Mutating a nanobody against a MarR family regulator

The starting design is a 116-residue nanobody that sits with all three CDR loops against a largely helical surface of its target, a MarR family transcription regulator from Lactobacillaceae. All structures and outcomes described here are computed predictions, and none has been verified by measurement.

Target sequence: MKSSLTALAETAKLQTAMLKKITKAQGITVAEWQLLIQLAAGANTQEKLATAMQLDTSTLSRQLASLVKKERLSKEAIGRDRRQLVYTVTPAGTAALTKINADYQQFEAEVFDKWPQDEQNLLRILLNRLNKSVSRILEP

Starting nanobody: QLQLVESGGGLVQAGGSMRLSCAASGTIAFFEMGWHRQAPGKQRELVAKIYGTSTEYDDSVKGRFTISRDNTKNTVYLQMNSLKVEDTAVYYCAAGIFPVPGGEYWGQGTQVTVSS

Structure prediction before any mutation:
């Protein structure tokens, strides 16, 4: 039986691999998916997104350009001299987000299909407690 | 950053009803939304969650509490009926971006006190 921290690390890799498959089926990367969610939540300029995601400007510019090229975002110049860009999630972007959410819900349901509800609840509690314990050590 | 503000808490008699609201600063359509509660001296526990149209409830509140959302108002509700003294807690609204680490947002909480 693997240690708790080894099992956590291996499970995280499997979850990441599945998320890559789910987002790829919608023609976007995991990073682009995260960006779309922040835009849908109201962070609609590069400045707001950089703050929300703590990403450098070059990485963010590349991801925004990719999503515009993929027609998941549109951009509009606004303000004086039209120097400020505002991004909007397109209907195709919304459809991708909706499908990714549904596919991930299906995956999660299949993972826990044979689990009693009380075991699922206990796992949630213990994982959050573990996260707090690790965080306390990393931030003395 | 998504901000969440709870309202609707207060004092209520046992057997009564109360509706909590959680107003979000942006769209919540793609988030898993939930209500958690923390009674004095206890750990914060899940009460109810909603993801898309799917809902889930803790057994202690099933049949008495209803979670709902209005995506046009970016608001989540918790309708609480047949309240018991054991329901006394601070209630927190939460939003999550599954399955991304660090994609969890919490409100400041609203006190619900159920008196006998």
């Amino acid at each position: 039986m693997k240690s708790s921290l080894t099992a956590l690390a291996e499970t995280a890799k499997l979850q990441t691999a599945m998320l890559k498959k789910i987002t790829k089926a919608q023609g976007i990367t995991v990073a682009e998916w995260q960006l779309l969610i922040q835009l849908a939540a109201g962070a609609n300029t590069q400045e707001k997104l950089a703050t929300a995601m703590q990403l450098d400007t070059s990485t963010l510019s590349r991801q925004l350009a990719s999503l515009v090229k993929k027609e998941r975002l549109s951009k509009e110049a606004i303000g004086r001299d039209r120097r400020q860009l505002v991004y909007t999630v397109t209907p195709a972007g919304t459809a991708a987000l909706t499908k990714i959410n549904a596919d991930y819900q299906q995956f999660e349901a299949e993972v826990f299909d044979k689990w009693p509800q009380d075991e699922q609840n206990l796992l949630r509690i213990l994982l959050n407690r573990l996260n707090k314990s690790v965080s306390r050590i990393l931030e003395p | 950053q998504l901000q969440l503000v709870e309202s609707g808490g207060g004092l209520v008699q046992a057997g009564g009803s109360m509706r909590l609201s959680c107003a979000a600063s942006g769209t919540i359509a793609f988030f898993e939304m939930g209500w958690h509660r923390q009674a004095p001296g206890k750990q914060r526990e899940l009460v109810a969650k909603i993801y898309g149209t799917s809902t889930e409830y803790d057994d202690s509140v099933k049949g008495r509490f209803t979670i709902s959302r209005d995506n046009t108002k970016n608001t989540v509700y918790l309708q609480m009926n047949s309240l018991k003294v054991e329901d006394t807690a601070v209630y927190y609204c939460a939003a999550g971006i599954f399955p991304v680490p660090g994609g969890e947002y919490w409100g400041q909480g609203t006190q619900v006190t159920v008196s006998s």

Residues are numbered sequentially along each chain, not by an antibody scheme. In CDR1, T27, F30 and F31 cover a mostly nonpolar patch formed by target I37, A40, A41, T94 and L97. In CDR2, Y51 hydrogen bonds to target N101 and Q105, and E56 pairs with target R124. CDR3 lays I97, F98, P99 and V100 across a surface that includes target L19, W33, I37 and Y104. Each variant is compared with its parent, the best design up to that point.

F30E/Y51F/D58P is predicted to be harmful. In the parent, F30 rests on target A40, T94 and L97, Y51 bonds to target N101, and D58 only grazes target N121. The variant cannot be placed reliably, so its contacts are unknown. A charge on the nonpolar patch is a plausible cause, but the mutations cannot be judged separately.

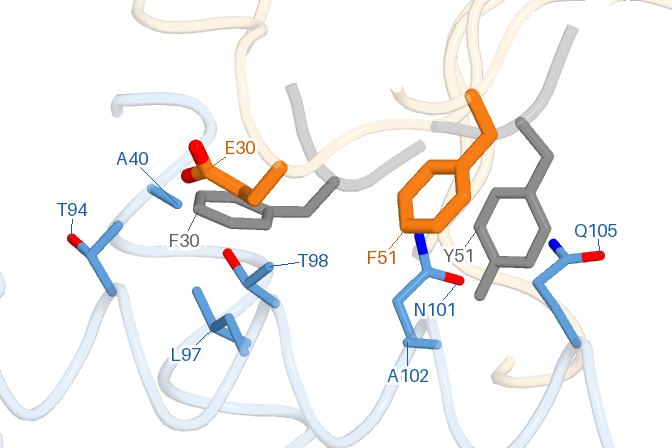
F30E and Y51F near target A40, L97, N101 and Q105, with old side chains in gray, new ones in orange and target residues in blue. Only one of the repeated predictions is pictured each time, with dashes for its possible hydrogen bonds; the text counts only contacts that most of the models share.

F98Y is a predicted gain and becomes the parent. The ring still lies against target Y104, while the added hydroxyl hydrogen bonds to target E108. Tyrosine probably suits this spot because it preserves the aromatic packing and offers a donor to the neighboring carboxylate.

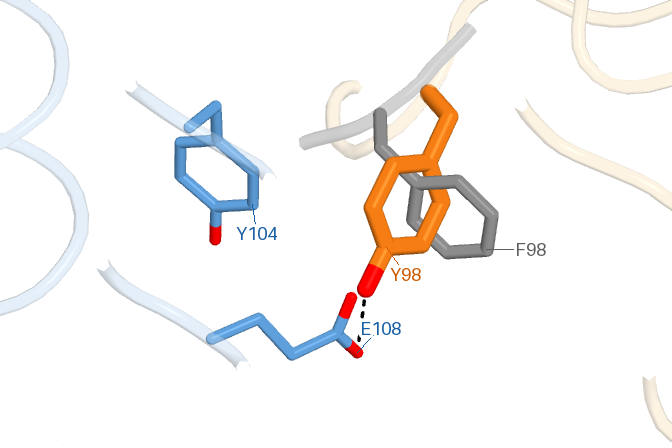
F98Y with target Y104 and E108.

With A29E/Y51F/S54K, the modelled interaction gets stronger, and all three mutations are carried forward. Where S54 only brushed target Q105, K54 forms a salt bridge with target E108. F51 gives up a hydrogen bond to target N101 but stays against N101 and Q105, and binder position 29 remains peripheral. The new charge pair is an appealing explanation, although no variant isolates it.

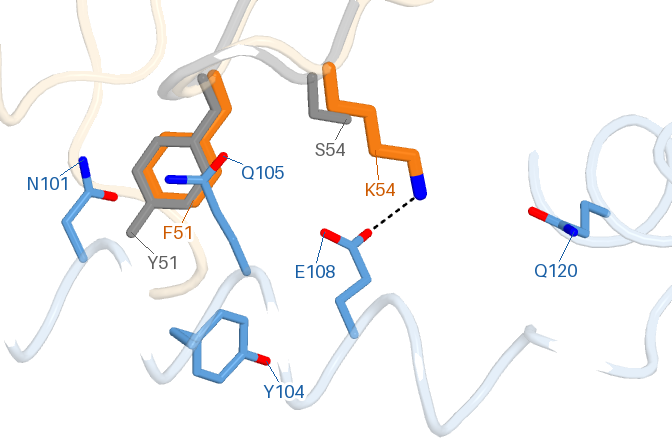
Y51F and S54K with target N101, Y104, Q105 and E108.

G103T is expected to enhance affinity and is kept. The glycine hardly reached target Q38, and the threonine has no lasting contact of its own. Elsewhere, binder P99 gains packing against target L19, and binder E104 gains a hydrogen bond to target Q38. The benefit may be indirect, with a less flexible residue steadying CDR3.

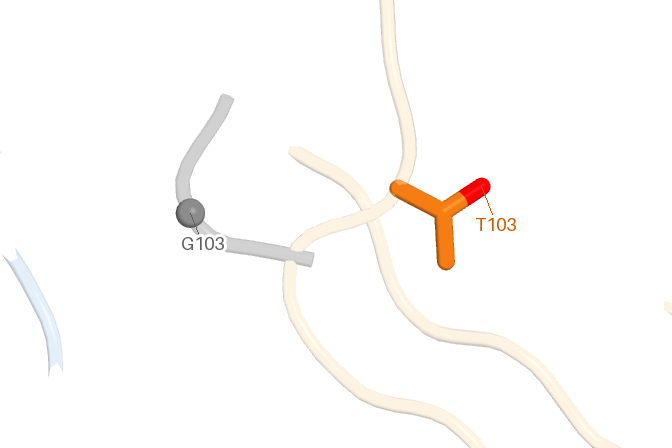
G103T, with the old binder laid onto the new pose and no target residue near enough to draw.

F30R/V100I/E104D brings a large predicted loss, with no dependable binding arrangement. In the parent, F30 covers target I37, A40 and L97, V100 meets target W33, and E104 bonds to target Q38. Arginine seems ill suited to the nonpolar patch, and the shorter aspartate might not reach its partner, but neither can be singled out.

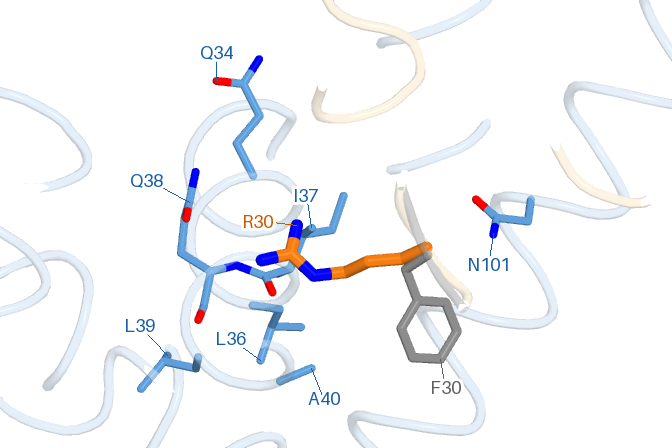
F30R laid onto the parent's pose, near target I37, A40 and N101.

T53H is predicted to be harmless but offers no gain, so the parent stays. Threonine and histidine both only skim target Q105, which suggests that the larger side chain finds little to engage. Binder I97 loses its packing against target Q34 at no evident cost.

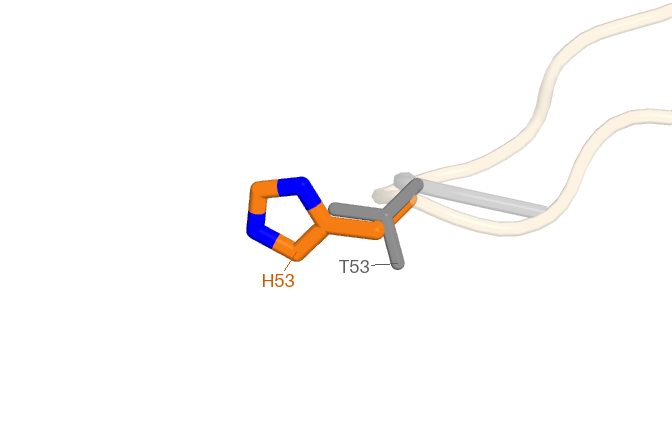
T53H, with no target residue close enough to draw.

T53G leaves the modelled interaction about the same and is not kept. Removing the side chain ends the faint contact with target Q105, and CDR3 loses packing against target Q34 and L19. Since both enlarging and removing it are tolerated, the side chain at binder position 53 probably contributes little.

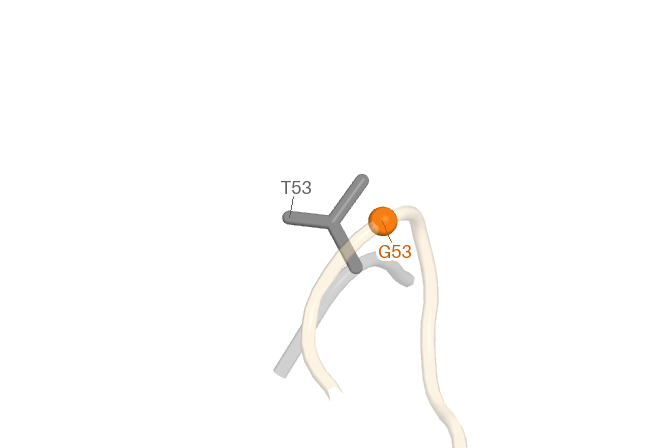
T53G, with no target residue within drawing range.

The G26W variant is predicted to bind much more weakly. Tryptophan presses against target A41, which glycine scarcely reached, but neighboring T27 loses its hydrogen bond to the backbone of target A40, and binder F30 loses contact with target I37. The bulky ring, or the loss of glycine's backbone freedom, may unsettle CDR1. A new contact can come at the expense of existing ones.

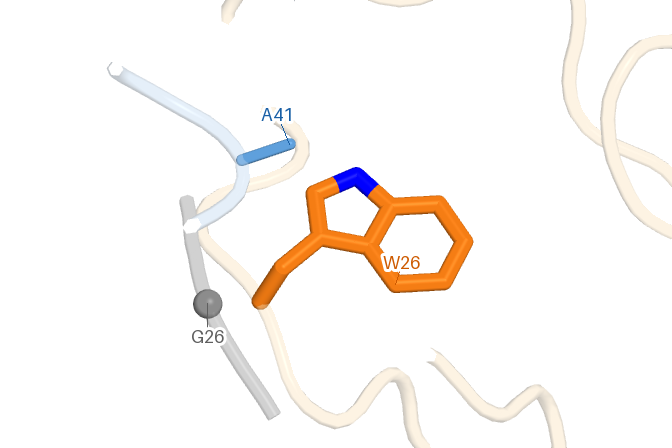
G26W beside target A41.

T27A/I97H/V100I produces no clear predicted change, and the parent is retained. A27 cannot make threonine's hydrogen bond to target A40. H97 leaves target W33, keeps Q34 and I37, and bonds to Q38, while I100 moves from target W33 to L19. Binder T103 also picks up target A52, and binder E104 releases target Q38. These gains and losses may roughly cancel.

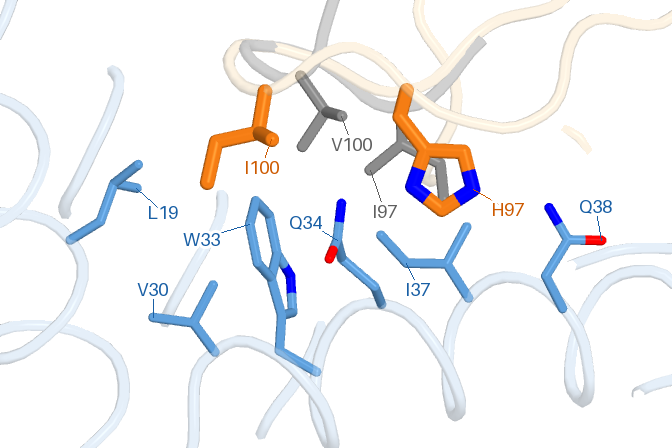
I97H and V100I with target L19, W33, Q34, I37 and Q38.

F30H/F51Y/Y98F is expected to reduce affinity sharply, and the variant has no trustworthy placement. It puts a more polar ring where F30 covered target I37, A40 and L97, restores a hydroxyl beside target N101, and removes the hydroxyl that bonded to target E108. Undoing the earlier gain at binder position 98 probably contributes, though each mutation's share is unknown.

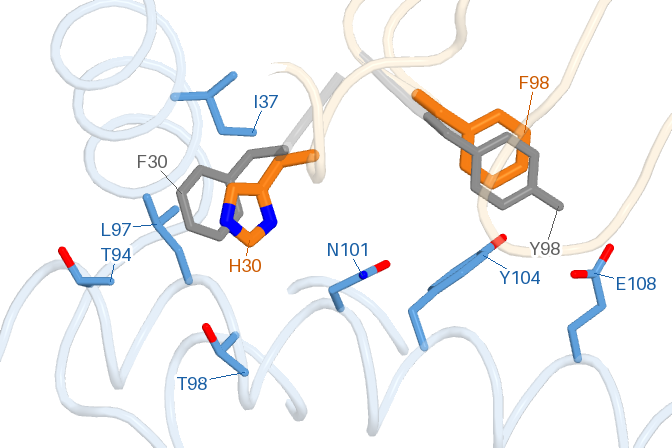
F30H and Y98F with target I37, L97, Y104 and E108.

G96S is predicted to be neutral and is not carried forward. Neither residue makes lasting contact with the target. Elsewhere, CDR1 gains contacts with target A40 and T98, while CDR3 loses contacts with target L19, Q34 and Q38, apparently an even trade.

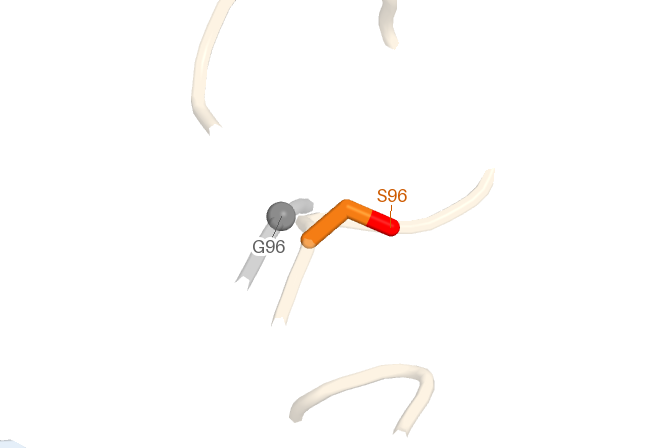
G96S, with no target residue near enough to show.

With F30M, the modelled interaction gets much weaker. Methionine still reaches target A40 and L97 and adds contacts with T94 and N101, but it loses target I37, and the nanobody shifts. Binder F31 also leaves target I37, and the salt bridge from K54 to target E108 breaks. Hydrophobicity alone seems insufficient here: the flat, rigid ring may help position the whole binder.

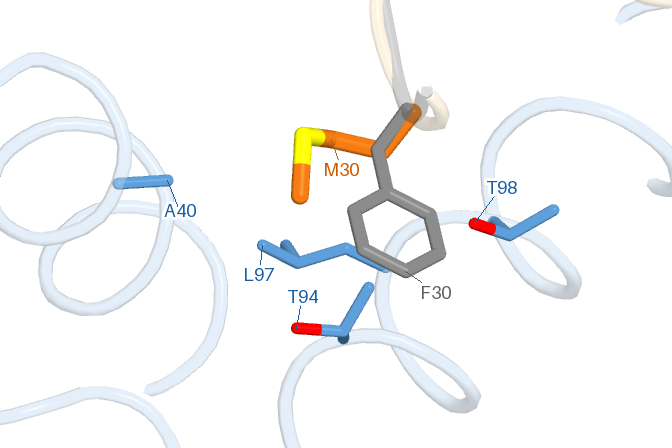
F30M near target A40, T94, L97 and T98, with the old binder laid onto the new pose.

T27V makes little difference to predicted affinity, so threonine stays. Valine is similar in shape but has no hydroxyl, and it replaces the hydrogen bond to the backbone of target A40 with packing against the same residue. That bond therefore appears dispensable.

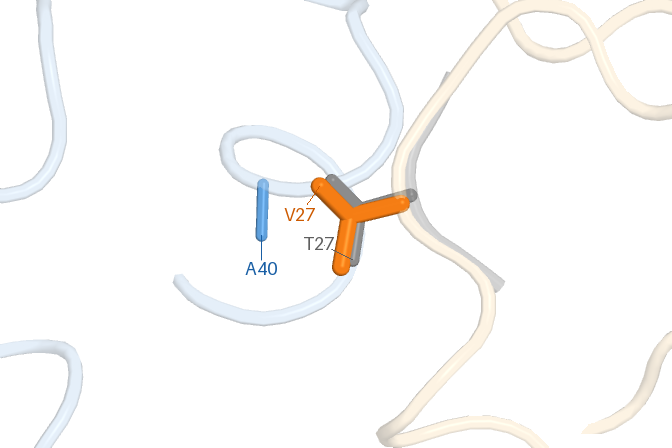
T27V beside target A40.

F30H on its own is a predicted loss. Histidine keeps contact with target I37 and L97 but loses A40, and a new salt bridge from binder D59 to target R124 does not make up the difference. The loss is milder than with methionine, suggesting that a ring preserves part of the fit, while a larger, nonpolar ring suits the patch better.

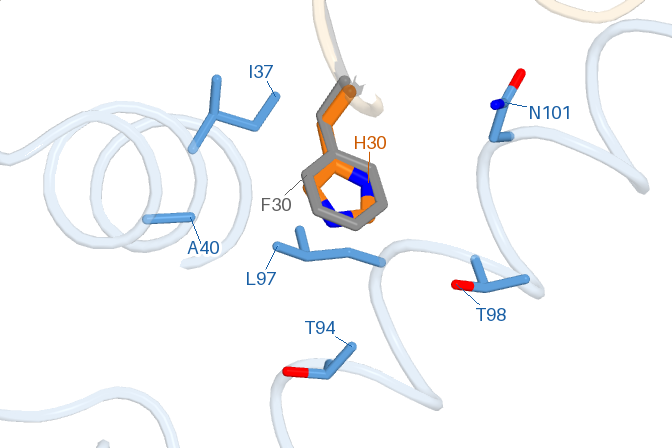
F30H with target I37, A40, L97 and N101.

Y98I is predicted to be very harmful. Tyrosine lay against target Y104 and bonded to E108, whereas isoleucine does neither and only grazes target W33. Binder E104 and Y105 also lose contacts with target Q38. A short, branched side chain apparently cannot replace the reach of the ring and its hydroxyl.

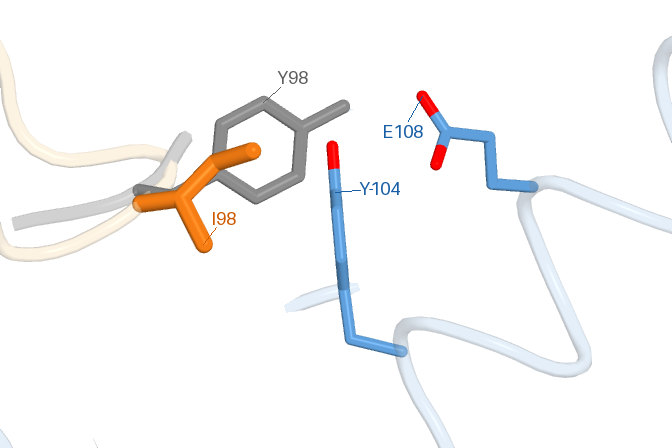
Y98I with target Y104 and E108.

The best design overall carries A29E/Y51F/S54K/F98Y/G103T. It is predicted to bind much more tightly than the starting nanobody, with moderate confidence in the modelled interface.

Final nanobody: QLQLVESGGGLVQAGGSMRLSCAASGTIEFFEMGWHRQAPGKQRELVAKIFGTKTEYDDSVKGRFTISRDNTKNTVYLQMNSLKVEDTAVYYCAAGIYPVPGTEYWGQGTQVTVSS

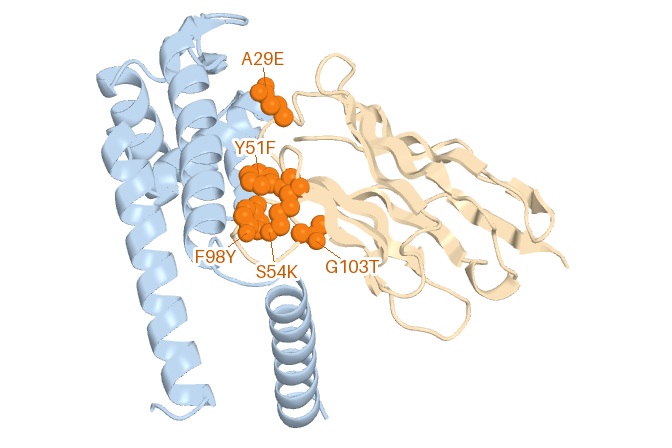
The final complex, with the target in pale blue, the binder in pale orange and side chains that differ from the start as orange spheres.

Against this target, the predictions favor aromatic anchors at binder positions 30 and 98. Phenylalanine is the best residue tried at 30, where it works with F31 to cover target I37, A40, A41 and L97. Tyrosine is the best tried at 98, pairing a ring for target Y104 with a hydroxyl for target E108. The favored design also has F51 against target N101 and Q105 and a positive K54 beside target E108, though their separate contributions are unresolved.

In CDR3, nonpolar I97, P99 and V100 cover the surface around target L19 and W33, E104 and Y105 supply hydrogen bonds to target Q38, and threonine is preferred to glycine at 103. Binder positions 27, 53 and 96 tolerate the substitutions tried, as do 97 and 100 in one combination. The predictions argue against tryptophan at 26, a flexible or polar replacement at 30 (and probably a charged one), and loss of the ring or hydroxyl at 98.